Researcher: A phenylalanine on a loop is the only aromatic residue in this site on ribosome-binding factor A from Microthrixaceae.

The target is: MSRRRSTRQQATGPGRPFQRTDRIGETIRELVAGELERIGDERLDLVTITSADVDGDLARARVYYSAMLAGAEGRLDEVIEALDELRWPLQKVINRNIRARKTPQISFERDTSIEAGLRIEEVLAGLKATDEEE

The starting minibinder, of 85 residues, is: DKIKIIIYIIKVIARVYLKNYQKNKSSEDLEAYIEFYSFLKYLETNPKDEKELIKELKKKKKKLEKINPFGAKKLEKIIKYLEKQ

Computed backbone of the complex, before any changes:
């Protein structure tokens, strides 16, 4: 029983086709996020797995995470340590659930771009003292 | 500020649903995005204190339990974090 969500029908959006590696990355993100919820390691409380970027040769997947609470509390080292300890258990889940000739090897990276994007929005909202529409 | 951090966590959750929808066009991901985005806009205009935030989180979690159980579980974790202090 590897999957609880219904299989999505492939829908091709205008302008840019949905890539095979995008589907694999989406599956990896879901598997990692789901397994971390099952494990329940408190060092990872409120850590969000934001995406997984799979190399074109399927050799590697970079799994991005956001850890805003841990960052604010000075506990990022705990998050990094927990993810490092859980890397192999998570890799085993991926190995069991990915049906391809090659299974990407995961690594973790903090998603600073999503966090920076949220900060830019906050700055822009504070600058919204102009009469212009947004 | 704990309330501000929780709002940011909800923003990240919503952004993940949106990014997934952009890639897969799943109606489930779009519906989840809309639910979290509308909740987020409500919270941004009216976070008075942690008690009120917890109350609104519980109300939203209950609404989501049958529609988006995974999203409801994310809210439950936020509620438990806030209640532990």
């Amino acid at each position: 029983m590897s999957r609880r969500r219904s299989t999505r029908q492939q829908a091709t959006g205008p302008g840019r086709p949905f890539q095979r590696t995008d589907r694999i990355g989406e599956t990896i993100r879901e598997l990692v996020a789901g397994e971390l919820e099952r494990i329940g390691d408190e060092r990872l409380d409120l850590v969000t797995i934001t995406s997984a970027d799979v190399d074109g040769d399927l050799a590697r997947a970079r799994v991005y995470y956001s850890a805003m609470l841990a960052g604010a509390e000075g506990r990022l080292d705990e998050v990094i340590e927990a993810l490092d300890e859980l890397r192999w258990p998570l890799q085993k889940v991926i190995n069991r659930n990915i049906r391809a000739r090659k299974t990407p090897q995961i690594s973790f990276e903090r998603d600073t771009s999503i966090e920076a994007g949220l900060r830019i929005e906050e700055v822009l909202a504070g600058l919204k003292a102009t009469d212009e529409e947004e | 500020d704990k309330i501000k951090i929780i709002i940011y966590i909800i923003k990240v959750i919503a952004r993940v649903y949106l990014k997934n929808y952009q890639k897969n066009k799943s109606s489930e991901d779009l519906e989840a995005y809309i639910e979290f985005y509308s909740f987020l806009k409500y919270l941004e205009t009216n976070p008075k204190d942690e008690k009120e935030l917890i109350k609104e989180l519980k109300k939203k979690k209950k609404k989501l339990e049958k529609i988006n159980p995974f999203g409801a579980k994310k809210l439950e974790k936020i509620i438990k974090y806030l209640e532990k202090q």

Modeller: Every structure and binding outcome here is a prediction, with no measured affinity behind it. Each step mutates the parent sequence, meaning the best binder so far. Initially, the binder meets the target through helices 1 and 4.

Researcher: What comes of Val16Ser, Lys25Glu, Ser26Val and Phe70Met together?

Modeller: Predicted binding is about the same, so the parent stays. On helix 1, Ser16 keeps contact with target Thr50 but loses Arg29, while on helix 4, Met70 lets go of target Glu37. Loop positions 25 and 26 make no lasting contact. Binder Lys19 newly reaches target Ser51 and Asp111, which may compensate.

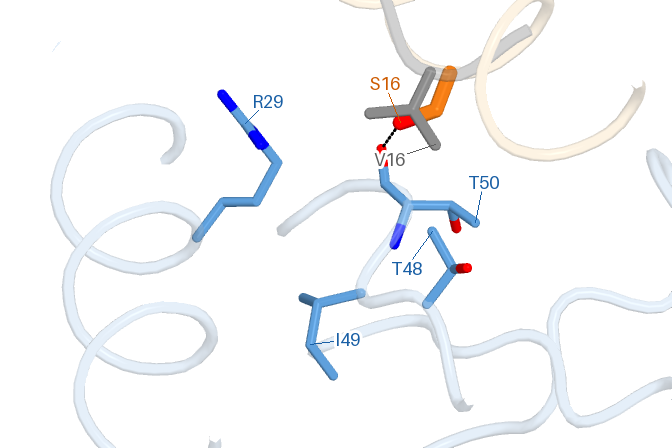
Val16Ser near target Arg29 and Thr50, with the old side chain gray, the new one orange and target residues blue. Throughout, dashed lines are the polar contacts of just the one model drawn; some don't hold up in repeat predictions, and the text doesn't count them.

Researcher: And Ile78Lys, in helix 4?

Modeller: It is predicted to impair binding severely and is dropped. Ile78 only grazes target Leu46, and the mutant has no reliable modelled placement. A charge may be unwelcome beside that leucine, or may disturb the binder's own packing.

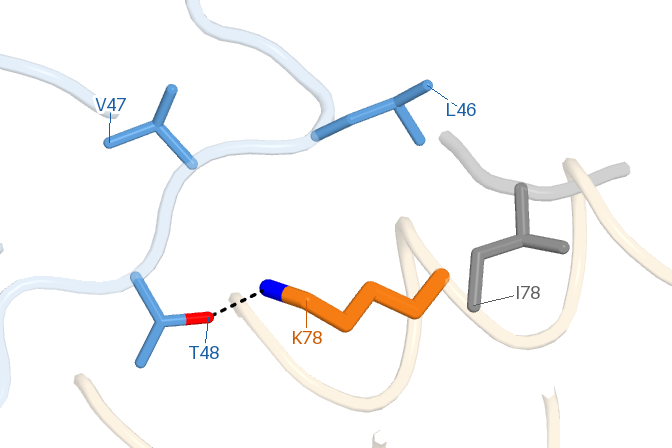
Ile78Lys beside target Leu46, Val47 and Thr48.

Researcher: What about Asp29Tyr, in helix 2?

Modeller: Predicted binding hardly changes. The aspartate has no steady partner, whereas tyrosine lies against target Glu30 and hydrogen-bonds to it. The extra contact brings no evident benefit, and Asp29 stays.

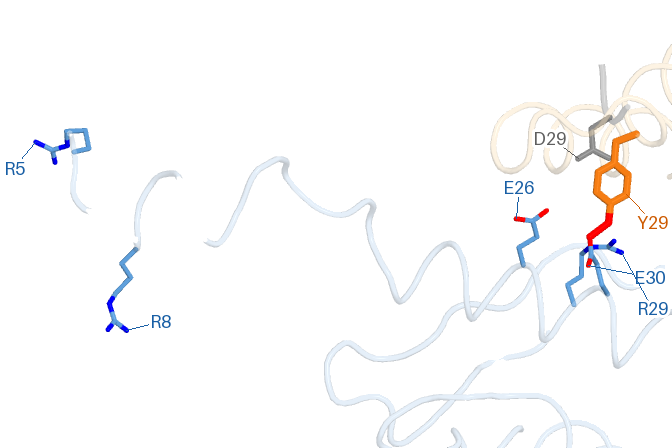
Asp29Tyr with target Glu26, Arg29 and Glu30.

Researcher: How does Lys11Phe fare in helix 1?

Modeller: It leaves predicted binding level and is not kept. Either side chain rests on target Leu118, but the binder shifts, losing contacts with target Phe18 and Glu37.

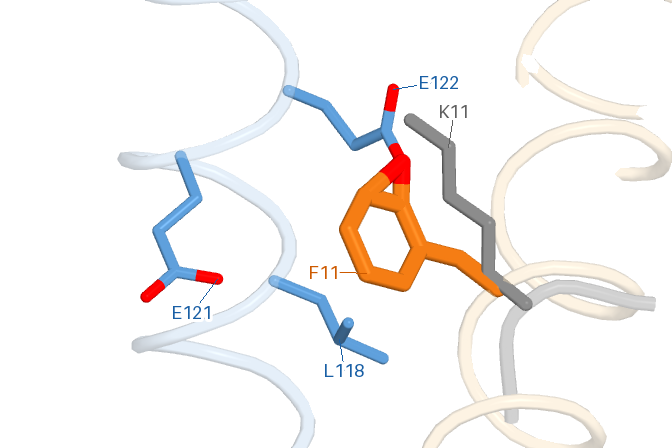
Lys11Phe near target Leu118, Glu121 and Glu122.

Researcher: What happens with Asn20Ser and Phe70Leu?

Modeller: Predicted binding is stronger, and both enter the parent sequence. In helix 1, Asn20 only brushes target Glu26 and Arg29, while serine hydrogen-bonds to Glu26 and Glu30. Binder Asn24 also gains a bond to Glu30, and Leu70 keeps the contact with target Glu37. A small hydroxyl plausibly suits this acidic patch, though neither mutation is tested alone.

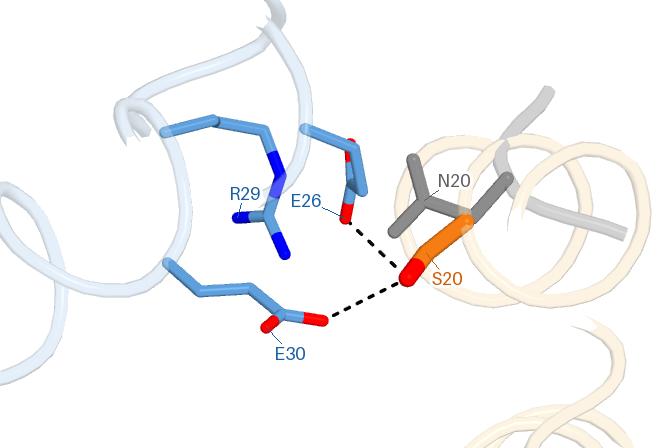
Asn20Ser among target Glu26, Arg29 and Glu30.

Researcher: And Tyr8Val with Ser20Arg, both in helix 1?

Modeller: The pair is predicted to impair binding greatly and is discarded. Val8 keeps target Met68 but loses Leu118 and the hydrogen bond to Glu122. Arg20 forms salt bridges with target Glu26 and Glu30, yet sits near the positive Arg29. Either the lost contacts or that repulsion could be responsible.

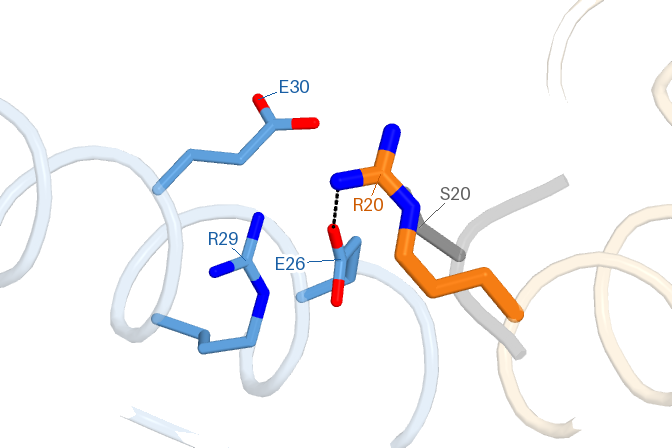
Ser20Arg with target Glu26, Arg29 and Glu30.

Researcher: What do Tyr8Phe, Ile9Ala, Val16Ile and Asn24Gln do along that helix?

Modeller: Predicted binding is far weaker, so the parent stands. No dependable complex emerges to show why. Phe8 lacks the hydroxyl for bonding to target Glu122, and Ala9 offers Leu46 less surface, but the other two mutations also alter contacting residues.

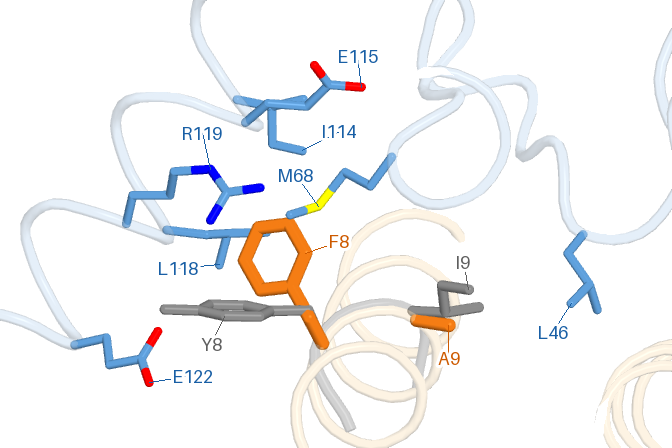
Tyr8Phe and Ile9Ala, laid onto the earlier design's pose, near target Leu46, Met68, Leu118 and Glu122.

Researcher: What about Lys23Ile alone?

Modeller: This is predicted to improve binding and is carried forward. Near the end of helix 1, lysine lies against target Glu26 only, while isoleucine also meets Phe18 and Arg23. The branched hydrocarbon probably suits the aromatic ring and the nonpolar stems of the charged residues, outweighing binder Asn24's lost bond to target Glu30.

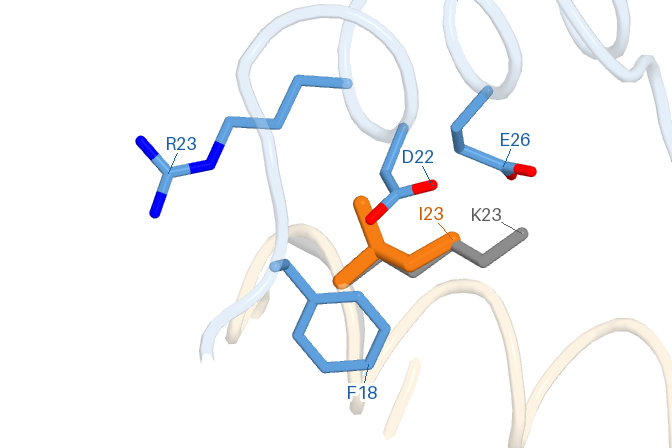
Lys23Ile beside target Phe18, Asp22, Arg23 and Glu26.

Researcher: And Val16Ala?

Modeller: Predicted binding becomes much weaker, so valine stays. It nestles against target Arg29 and Thr50, whereas alanine merely skims Thr48 and Ile49. Lost packing is the likely cause. The earlier serine is also small, but it retains Thr50 and comes with new contacts elsewhere.

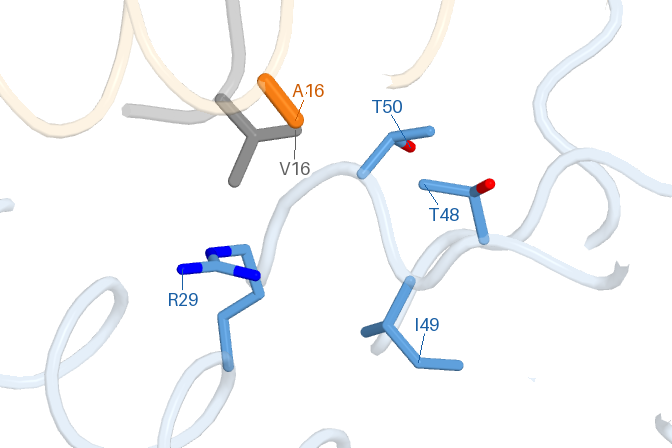
Val16Ala near target Arg29, Thr48, Ile49 and Thr50.

Researcher: How does the step with Tyr8Gly, Ser20Thr, Gln22Met and Leu70Met turn out?

Modeller: There is no clear change in predicted binding, and none is kept. Gly8 gives up most contact with target Met68, while Met22 settles against Phe18. Thr20 preserves the hydrogen bond to target Glu26, and position 70 remains marginal at Glu37. Gains and losses may cancel.

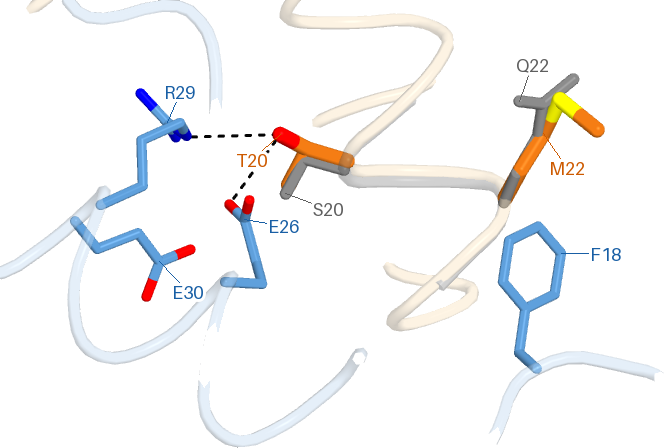
Ser20Thr and Gln22Met with target Phe18, Glu26, Arg29 and Glu30.

Researcher: What does Asn24Thr do?

Modeller: It is neutral for predicted binding, leaving the parent as it is. Both side chains, at the end of helix 1, only brush target Arg23 and Glu26.

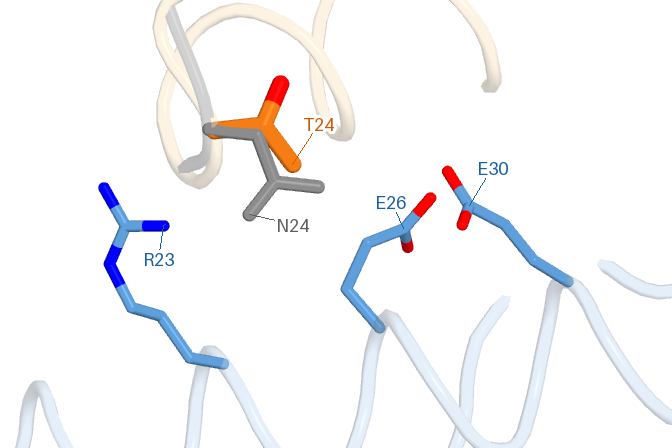
Asn24Thr near target Arg23, Glu26 and Glu30.

Researcher: And Asn24Thr combined with Tyr8Asn, Lys19Arg and Tyr37Lys?

Modeller: Together they are predicted to improve binding, and all four join the parent sequence. Tyr8 by now rests only on target Met68, and asparagine adds Leu118 and a hydrogen bond to Glu122. Arg19 trades a glancing contact with target Ser51 for a salt bridge to Glu26. Thr24 remains peripheral, and position 37, in helix 2, has no steady target partner. Asn8 and Arg19 seem the likeliest contributors, though neither is isolated.

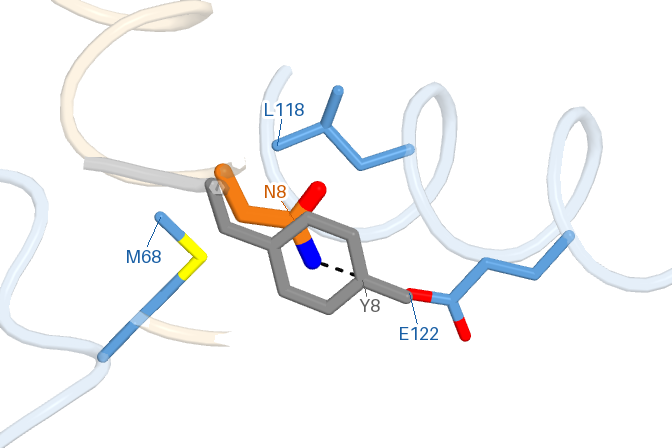
Tyr8Asn beside target Met68, Leu118 and Glu122.

Researcher: What follows from Thr24Gln?

Modeller: Predicted binding holds steady, and threonine remains. The longer glutamine reaches target Glu26, and binder Ser20 gains a bond to Glu30, without apparent advantage.

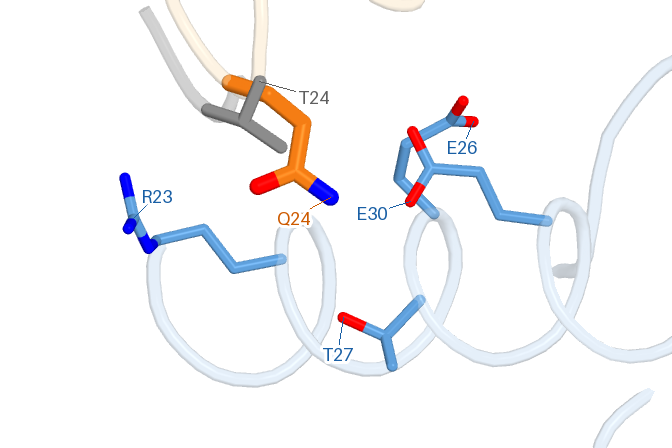
Thr24Gln with target Arg23, Glu26, Thr27 and Glu30.

Researcher: How about Asn8Val, Ile13Tyr, Val16Asp and Ile23Tyr?

Modeller: That set makes predicted binding far weaker and is rejected. The binder shifts, with Val8 losing target Leu118 and Glu122, and Tyr23 losing Phe18 and Asp22. Tyr13 leans on target Thr48, and Asp16 swaps valine's packing for a salt bridge to Arg29. The new contacts apparently cannot replace the old, but no single mutation can be blamed.

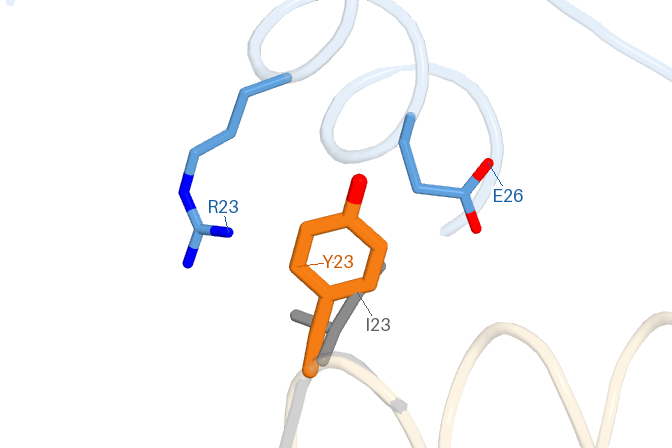
Ile23Tyr near target Arg23 and Glu26, with the old binder laid onto the new pose.

Researcher: And Lys4His with Ile9Met, early in helix 1?

Modeller: Predicted binding is comparable, so neither is adopted. His4 replaces a salt bridge to target Glu122 with a hydrogen bond. Met9 keeps target Leu46 and extends to Met68 and Leu69, suggesting that this patch accepts more than one hydrophobic shape.

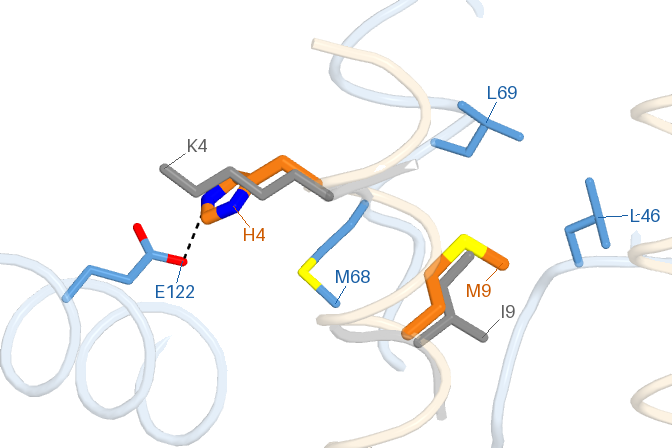
Ile9Met and Lys4His with target Leu46, Met68, Leu69 and Glu122.

Researcher: What comes of Arg19Phe, Ser20Asp, Ile23Met and Asp29Asn?

Modeller: They are predicted to impair binding sharply and are left out. Phe19 forfeits the salt bridge to target Glu26. Asp20 pairs with target Arg29 but brings negative charge beside Glu26 and Glu30, and Met23 loses Phe18 and Arg23. Asn29 removes a like-charge approach to target Glu30, seemingly too little to compensate.

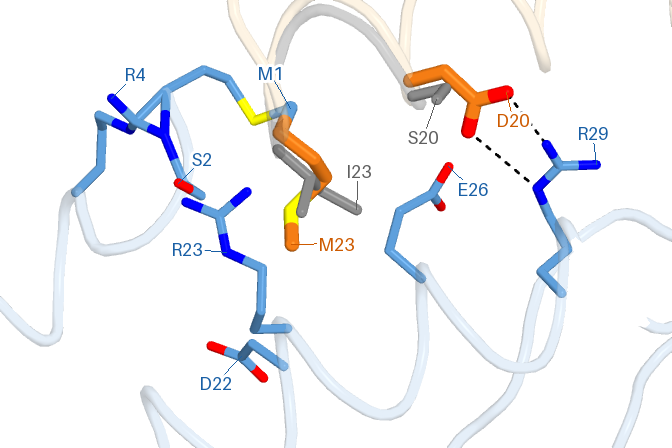
Ile23Met and Ser20Asp near target Asp22, Arg23, Glu26 and Arg29.

Researcher: Which design is best overall?

Modeller: The one carrying Tyr8Asn, Lys19Arg, Asn20Ser, Lys23Ile, Asn24Thr, Tyr37Lys and Phe70Leu. Its predicted binding is far stronger than the starting design's, and its interface is modelled with confidence.

Its sequence is: DKIKIIINIIKVIARVYLRSYQITKSSEDLEAYIEFKSFLKYLETNPKDEKELIKELKKKKKKLEKINPLGAKKLEKIIKYLEKQ

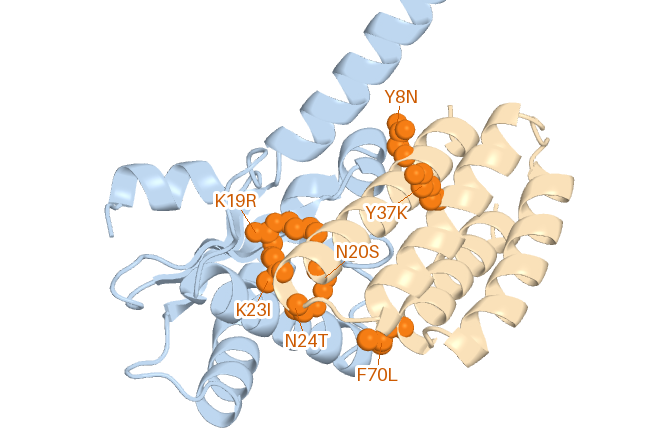
The final complex, with the target pale blue, the binder pale orange and side chains that differ from the start as orange spheres.

Researcher: So what does this target want from a binder?

Modeller: The predictions favor a long helix with hydrophobic side chains at Ile9, Val12, Val16 and Ile23, meeting target Leu46, Thr48, Thr50 and Phe18 respectively. Single mutations support Val16 and Ile23 most directly. Polar partners serve the target's glutamates: Arg19 and a small hydroxyl at position 20 for Glu26, Lys11 and Arg15 for Glu121, and Lys4 and Asn8 for Glu122. From helix 4, Ile78 and Tyr81 cover target Leu46, while Lys77 pairs with Glu37 and Asp45.

The predictions disfavor alanine at binder position 16 and lysine at 78. Less certainly, since these come only in combinations, they disfavor valine at 8 and either charge at 20, where the target presents acidic and basic residues side by side.